# Fitting a minibinder to an ArnR1-like winged helix protein

The target is an ArnR1-like winged helix-turn-helix domain-containing protein, and the sequence here may be just one domain of it. The binding site runs along its helical C-terminal stretch and extends to its N-terminus and a neighbouring helix.

Target sequence: MKTINHLLYGTHPKTNKIKDRTMRIVKFLKENGGKLDANELEEKIGVSRIERPSMFYKPLAALKEWDLVQSHKKVEFDANGKRRFKTTYELTTEMFFHHIQKTLLEKCKTELEMI

The binder is an 82-residue minibinder with three helices.

Starting sequence: NDARLIAEVRREFRELERIAESGSPREFYRQAKRFYRVLVRALREASDPELRKHIRRMAGYIPEAIEIMGEFFRAFGEDDDQ

Predicted starting complex, target first:
């Protein structure tokens, strides 16, 4: 997990807590069929996104930047017709690997064009 | 000798490209490791300094990608999920 967290956060020091939380998010998504809504994820990681939004959202932002996680918002209506927003997070391992593969291939191709 | 090394490096890279398009992440991982080994050997054998420069750069790009994919497979992977 050390190398994946280096990819996500760079070489600058980050607390072990954010790095651990990030990998736990990936694990929870994997264990739950690749998808969790925001309420389910909040419960599993033990962090209120209302009380501690940076603890919840920063790991997800890092995962989204590298295409390992996608978020999907939709408008739903409850039994009383009241509008609410539901966010679902999806593990997108294939998009993550494609991002890594494309980056490597582009760099190597550039070098090959010069020989 | 250098022309043969270039041909070998290009052949292994084309295989890596093919796998990225139509293969699995584990197949890509295995071919990336093979490509790295070919680049390291080619770096030892190449005589043209300009060729050596570009081979060295390519070889330098590969270890991080291999390590990231390997860590992911070890921590989360079943073959069917990758």
């Amino acid at each position: 997990m050390k190398t994946i967290n280096h990819l996500l956060y760079g070489t600058h020091p980050k607390t072990n807590k954010i790095k651990d939380r990030t990998m736990r998010i990936v694990k929870f998504l994997k264990e739950n069929g690749g998808k969790l809504d925001a309420n389910e994820l909040e419960e599993k990681i033990g962090v209120s996104r209302i009380e501690r939004p940076s603890m919840f959202y920063k790991p997800l932002a890092a995962l989204k930047e590298w295409d390992l996680v996608q978020s999907h918002k939709k408008v739903e209506f409850d039994a009383n017709g009241k509008r609410r927003f539901k966010t679902t997070y999806e593990l997108t391992t294939e998009m993550f690997f494609h991002h890594i593969q494309k980056t490597l291939l582009e760099k190597c191709k550039t070098e090959l064009e010069m020989i | 000798n250098d022309a043969r090394l270039i041909a070998e490096v290009r052949r292994e890279f084309r295989e890596l490209e093919r796998i990225a398009e139509s293969g699995s992440p584990r197949e890509f991982y295995r071919q990336a490791k093979r490509f790295y080994r070919v680049l390291v050997r080619a770096l030892r054998e190449a005589s043209d300094p300009e060729l050596r420069k570009h081979i060295r750069r390519m070889a330098g790009y590969i270890p991080e990608a291999i390590e990231i994919m390997g860590e992911f497979f070890r921590a989360f992977g079943e073959d069917d999920d990758q």

Every structure and every effect on binding described here is a computational prediction, not a measurement. Each variant is made from the parent sequence, meaning the best design so far, and is compared with it. Substitutions are always in the binder, and they carry forward only when the variant improves on its parent.

## The two ends of the interface

Will the target be bound less tightly after R10Y, F72N, F73R and Q82I?

Prediction: No, about equally tightly. In binder helix 1, Tyr10 keeps the arginine's hydrogen bond to the backbone of target Leu112 but loses the one to Ile115. In helix 3, Phe72 lies against target Ile4, Leu68, Thr93, Phe96 and Phe97. The smaller Asn72 retains Thr93 and Phe96 and hydrogen bonds to the Thr93 backbone, which may partly compensate. Binder position 73 lets go of target Phe97, and Ile82 in the tail finds no lasting partner.

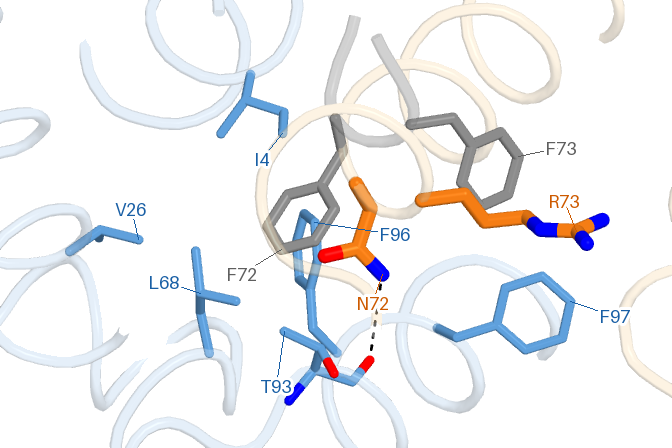
F72N and F73R near target Thr93, Phe96 and Phe97, with old side chains gray, new ones orange and target residues blue. Throughout, dashed lines are the polar contacts of just the one model drawn; the description keeps to bonds found in a majority of the models.

So if I introduce H54R, does binding go down?

Prediction: No, it holds steady. His54, early in binder helix 3, hydrogen bonds to target Glu111 and rests against Met114 and Ile115. Arginine keeps those neighbours and forms a salt bridge with Glu111, apparently exchanging one polar interaction for another of similar worth.

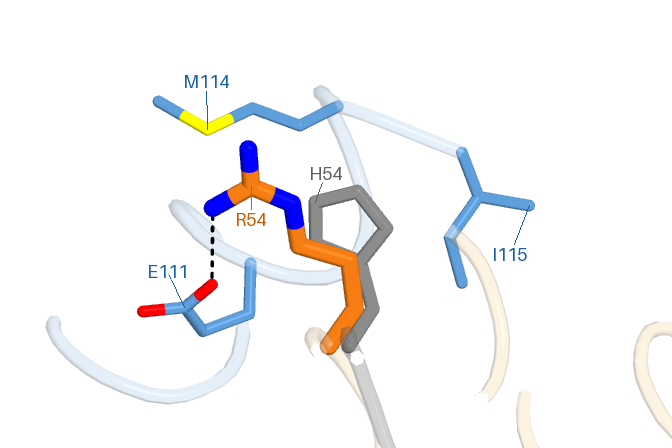
H54R beside target Glu111, Met114 and Ile115.

E67D: keep or toss, binding-wise?

Prediction: Either. Binding is essentially unaffected, so the parent sequence stays. Glu67 in binder helix 3 touches target Thr3, whereas the shorter aspartate meets Met1 and Lys2 and hydrogen bonds to the Lys2 backbone. Binder Glu71 meanwhile loses its bond to the backbone of target Thr3, so gain and loss may cancel.

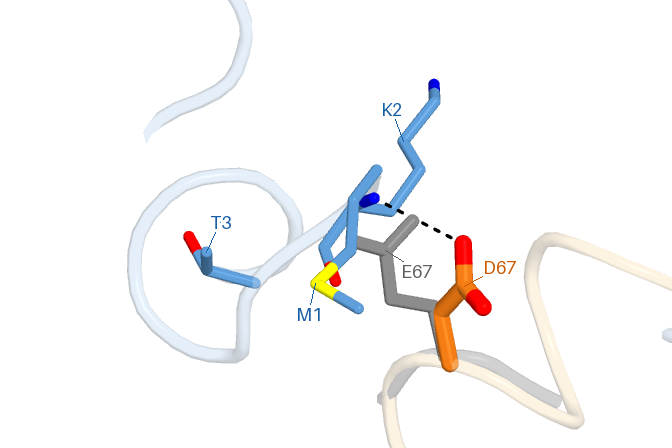
E67D beside target Met1, Lys2 and Thr3.

## The end of helix 3 and the tail

Will the target be bound less tightly after L51I, I62W, E71S and F76T?

Prediction: Yes, far less tightly. Binder Glu71 hydrogen bonds to target Thr3 and to the backbone of Thr3 and Ile4, while serine merely touches Ile4. Binder Phe76 covers target Met1, Val26 and Lys27, while threonine reaches only Lys30. Earlier in helix 3, Ile51 still meets target Ile115, and the bulky Trp62 adds target Cys108 to Leu104. The losses at 71 and 76 are plausible causes, though neither is tested alone here.

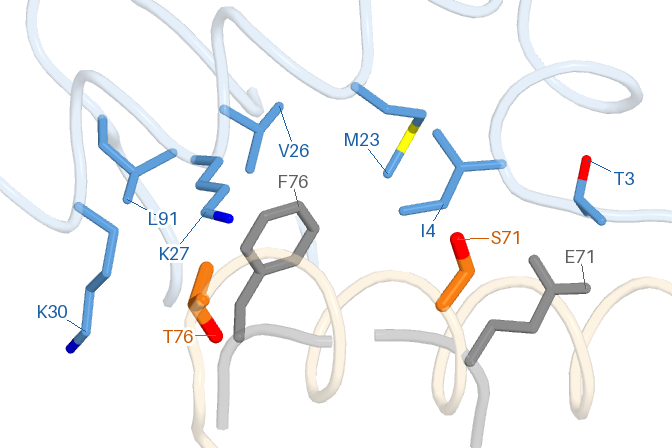
E71S and F76T near target Thr3, Ile4, Val26, Lys27 and Lys30.

If I introduce I6T, F35R, F72E and F76L, does binding go down?

Prediction: Yes, it drops. Binder Glu72 gains a salt bridge with target Lys30 but gives up Leu68, Thr93 and Phe96. Binder Leu76 and Arg35 make no stable contact, while Thr6 still touches target Ile115. Placing a charge on a largely hydrophobic patch while removing the nearby ring could be costly, but the blame cannot be assigned to one substitution.

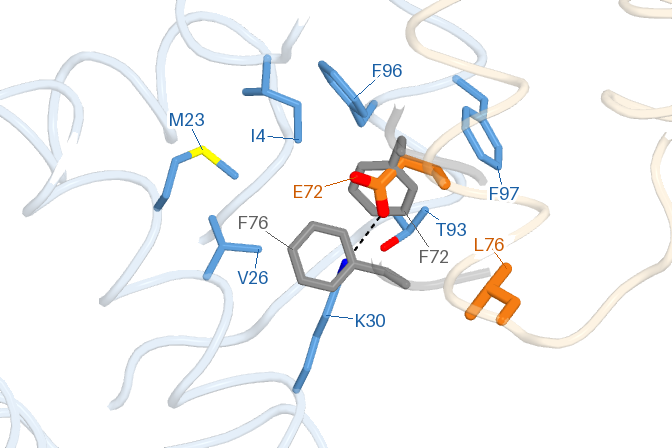
F72E and F76L near target Ile4, Val26, Lys30 and Phe97.

D79P: keep or toss, binding-wise?

Prediction: Keep; binding improves, and D79P joins the parent sequence. Neither aspartate nor proline at this tail position holds on to the target, so direct contact does not explain the gain. Elsewhere, binder Phe28, Phe35 and Ala65 pick up target Phe97, Cys108 and Leu104 respectively, while binder Phe72 and Phe76 shed some contacts. Proline restricts the backbone and may alter how the end of helix 3 settles.

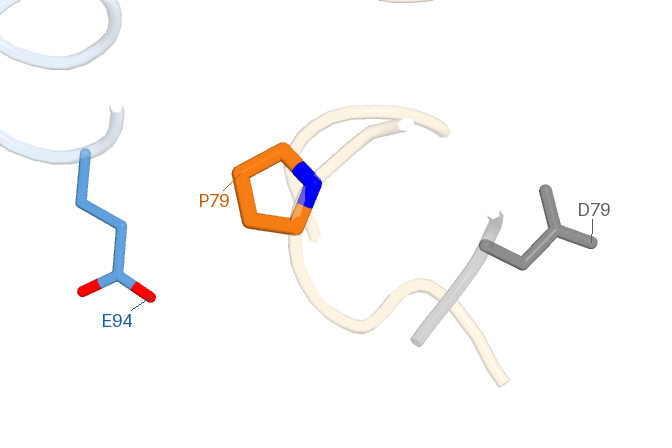
D79P near target Glu94, with the old binder laid onto the new pose.

Will the target be bound less tightly after E71H?

Prediction: Yes, less tightly. In this parent, binder Glu71 hydrogen bonds to the backbone of target Lys2, Thr3 and Ile4, and to the Thr3 side chain. Histidine stays against Thr3 and Ile4 but makes none of those bonds. A carboxylate suits the exposed backbone NH groups where a helix begins, which probably explains the preference.

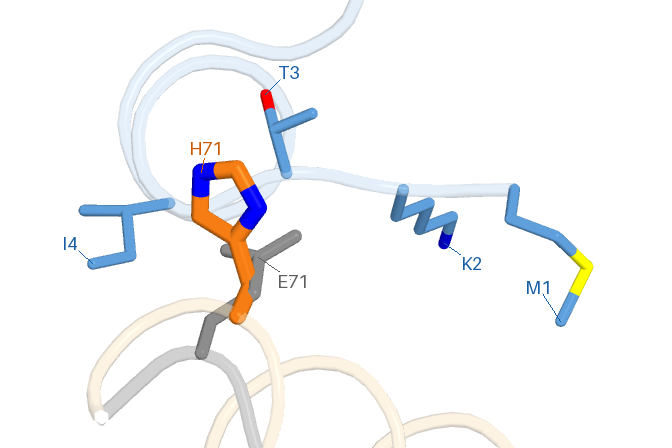
E71H beside target Met1, Lys2, Thr3 and Ile4.

So if I introduce R14A, P25F, F72A and A75M, does binding go down?

Prediction: No, it holds steady. In binder helix 2, Pro25 touches only target Phe97, and phenylalanine extends to Glu94, His98 and Gln101 as well. Binder Ala72 loses target Thr93 but retains Phe96 and Phe97. Binder Met75 keeps its backbone hydrogen bond to target Lys30 while leaving Met1, and position 14 stays out of contact. Either the ring at 72 is dispensable or the other substitutions offset its loss.

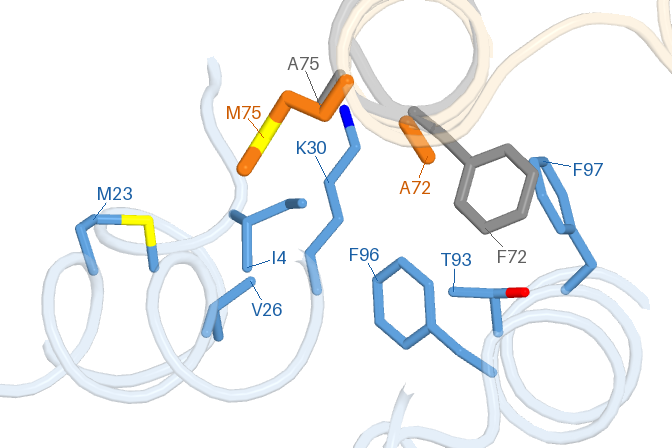
F72A and A75M near target Met23, Lys30, Phe96 and Phe97.

## Along helix 3, from target Glu111 to the target's N-terminus

A20G, P25F, H54R and R57K: keep or toss, binding-wise?

Prediction: Toss; binding worsens. Binder Arg57 forms a salt bridge with target Glu111, which lysine touches without bridging. Binder Arg54 does bridge to it, and Phe25 again spreads around target Phe97. Gly20 loses alanine's faint contact with target Leu105 and may loosen binder helix 1. Since H54R and P25F are tolerated in earlier variants, suspicion falls on R57K and A20G, without separating them.

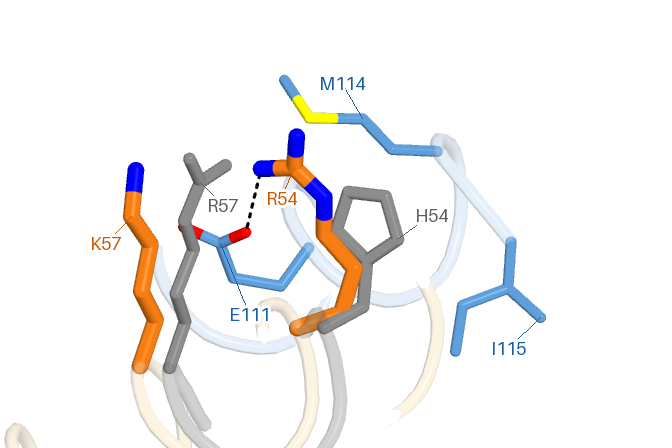
H54R and R57K beside target Glu111, Met114 and Ile115.

Will the target be bound less tightly after H54R, E64D, E67D and A75M?

Prediction: No, more tightly, and all four join the parent sequence. Binder Arg54 replaces histidine's hydrogen bond to target Glu111 with a salt bridge. The acids at 64 and 67 shift from target Thr3 to the positively charged Lys2, with binder Asp67 bonding to its backbone and touching target Met1. Binder Met75 trades target Met1 for Met23. H54R and E67D are each neutral alone, so the gain may come from the other two or from small effects adding up.

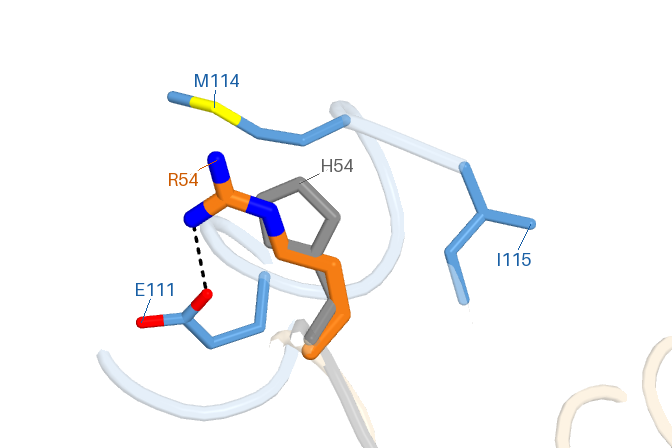
H54R next to target Glu111, Met114 and Ile115.

If I introduce N1S, R14A, I68V and F72A, does binding go down?

Prediction: No, it stays about level. Binder positions 1 and 14 have no lasting target contact before or after. Binder Val68 keeps isoleucine's contacts with target Lys2, Leu7 and Phe96 and swaps Ile100 for Ile4, so the patch still has a hydrophobic partner. Binder Ala72 again gives up only target Thr93, strengthening the case that this position needs no ring.

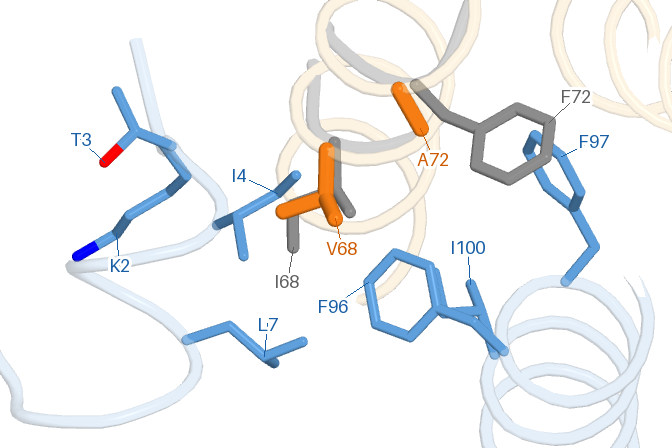
I68V and F72A near target Ile4, Leu7, Phe96, Phe97 and Ile100.

## Binder helices 1 and 2

A20S: keep or toss, binding-wise?

Prediction: Either. Binding is about the same, and the parent keeps alanine. Both side chains, in binder helix 1, only graze target Gln101 and Leu105. The added hydroxyl finds no hydrogen bond across the interface.

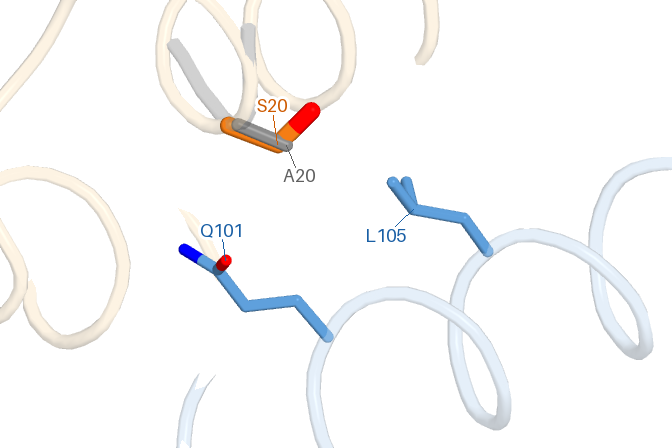
A20S near target Gln101 and Leu105.

Will the target be bound less tightly after E27Q?

Prediction: No, about equally tightly. This position in binder helix 2 has no stable target partner, with or without its charge. Binder Phe35 slips off target Cys108, and binder Arg57 loses its salt bridge to target Glu111, without evident cost. That bridge therefore seems dispensable, at least with Arg54 present.

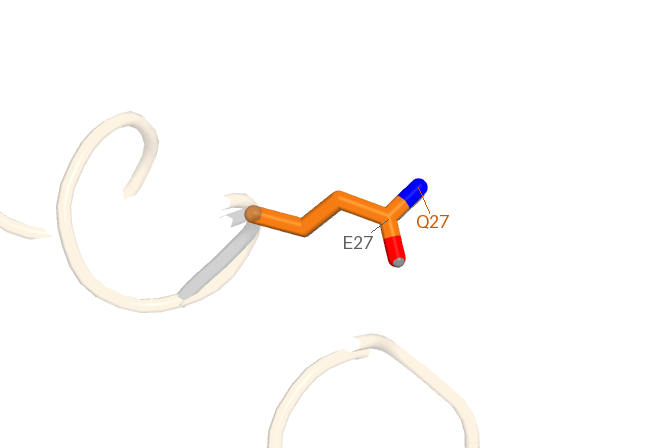
E27Q, with no target residue close enough to be drawn.

## The target-facing side of helix 3

So if I introduce I62L, D64N, A65S and E71L, does binding go down?

Prediction: Yes, it drops sharply. Binder Leu62 and Ser65 both sit against target Leu104, and binder Asn64 adds a hydrogen bond to target Lys2. Leucine at 71, however, touches only target Thr3 and cannot make glutamate's bond to the Ile4 backbone. Binder Asp67 also loses target Met1 and its bond to the Lys2 backbone. Disruption of this polar network fits the E71H result, although the other substitutions may contribute.

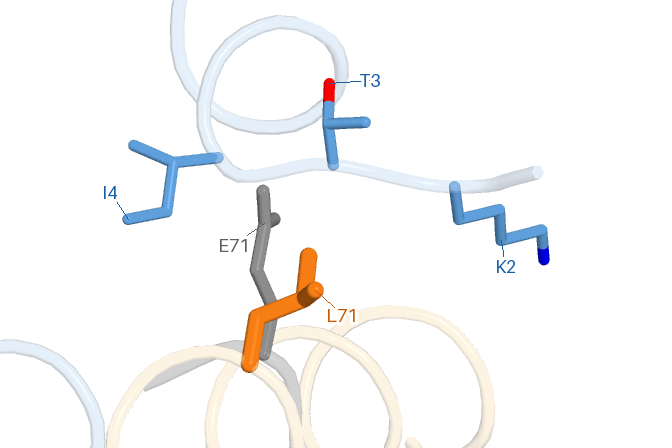
E71L beside target Lys2, Thr3 and Ile4.

P25F, R54Q, R57A and E71L: keep or toss, binding-wise?

Prediction: Toss; binding worsens greatly. Replacing both binder arginines removes their salt bridges to target Glu111. Binder Leu71 again lacks the bond to the backbone of target Ile4, and binder Asp67 loses its bond to target Lys2. The wider reach of binder Phe25 around target Phe97 does not rescue the variant, which probably suffers from losing polar anchors at both ends of helix 3.

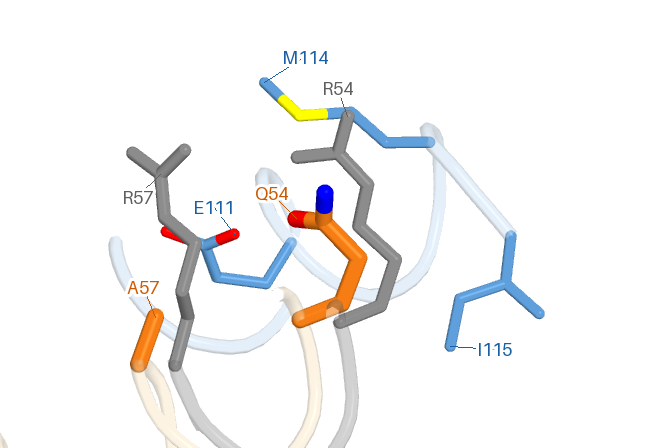
R54Q and R57A beside target Glu111, Met114 and Ile115.

## Acidic residues in helix 1 and the tail

Will the target be bound less tightly after E17N?

Prediction: No, about equally tightly. Glu17 in binder helix 1 leans on target Leu105, and the shorter, neutral asparagine does too, suggesting that this contact needs no charge. Binder Phe35 again leaves target Cys108 without apparent penalty.

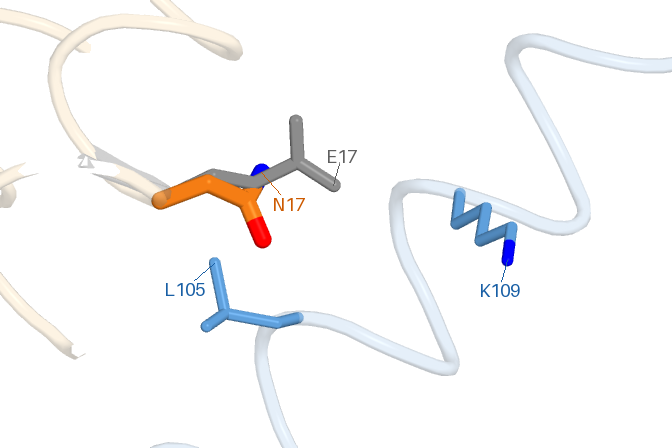
E17N near target Leu105 and Lys109.

If I introduce D80S, does binding go down?

Prediction: No, it holds steady. Neither aspartate nor serine engages the target from this spot in the binder's tail. A salt bridge appears between binder Glu17 and target Lys109, but brings no clear predicted benefit.

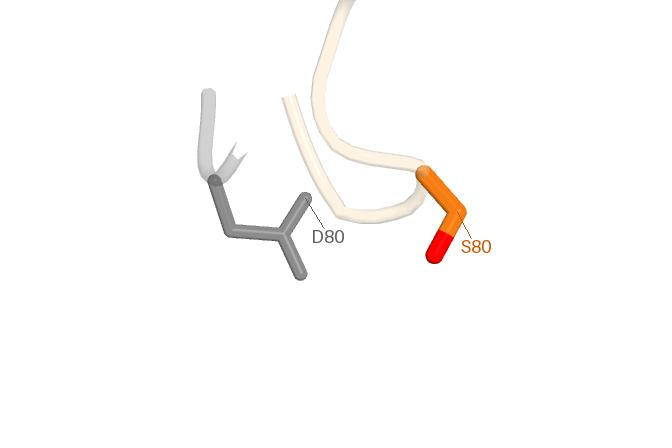
D80S, with the old binder laid onto the new pose and no target residue close enough to be drawn.

## What this target wants from a binder

The best design overall carries H54R, E64D, E67D, A75M and D79P. It is predicted to bind better than the starting design, and its interface is modelled with confidence.

Final sequence: NDARLIAEVRREFRELERIAESGSPREFYRQAKRFYRVLVRALREASDPELRKRIRRMAGYIPDAIDIMGEFFRMFGEPDDQ

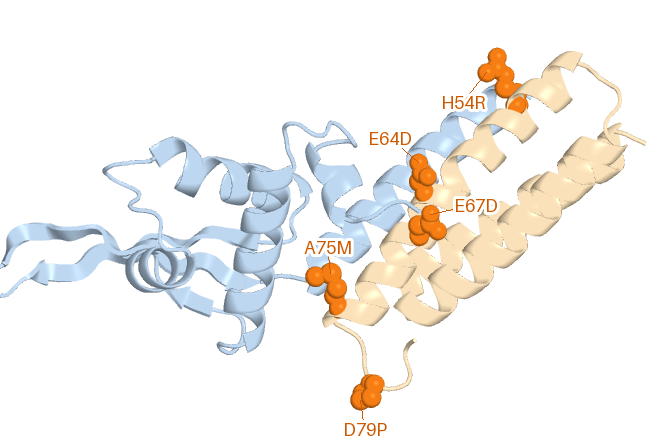
The final complex, with the target pale blue, the binder pale orange and side chains that differ from the start as orange spheres.

The predictions favor a hydrophobic face with polar anchors at either end. Binder Phe13, Phe28 and Met58 together cover target Leu104, Leu105, Cys108 and Leu112, although no variant tests them. Binder position 68 meets target Leu7 and Phe96 with either isoleucine or valine.

The clearest preference is for glutamate at binder position 71, hydrogen bonding to the target's N-terminal backbone. Every variant that replaces it is predicted to bind worse, including the lone histidine substitution. At the other end, the predictions favor polar partners for target Glu111: arginine or histidine at binder position 54 and, less certainly, arginine at 57. Proline is favored at binder position 79 despite making no steady contact, while Arg54, Asp64, Asp67 and Met75 are supported as a group.

The predictions also favor keeping binder Phe76 and avoiding glutamate at 72 or glycine at 20, though that evidence comes only from combined substitutions. Position 72 otherwise appears tolerant of alanine or asparagine, and the modest changes tried at 17, 20, 27 and 80 leave predicted binding about the same.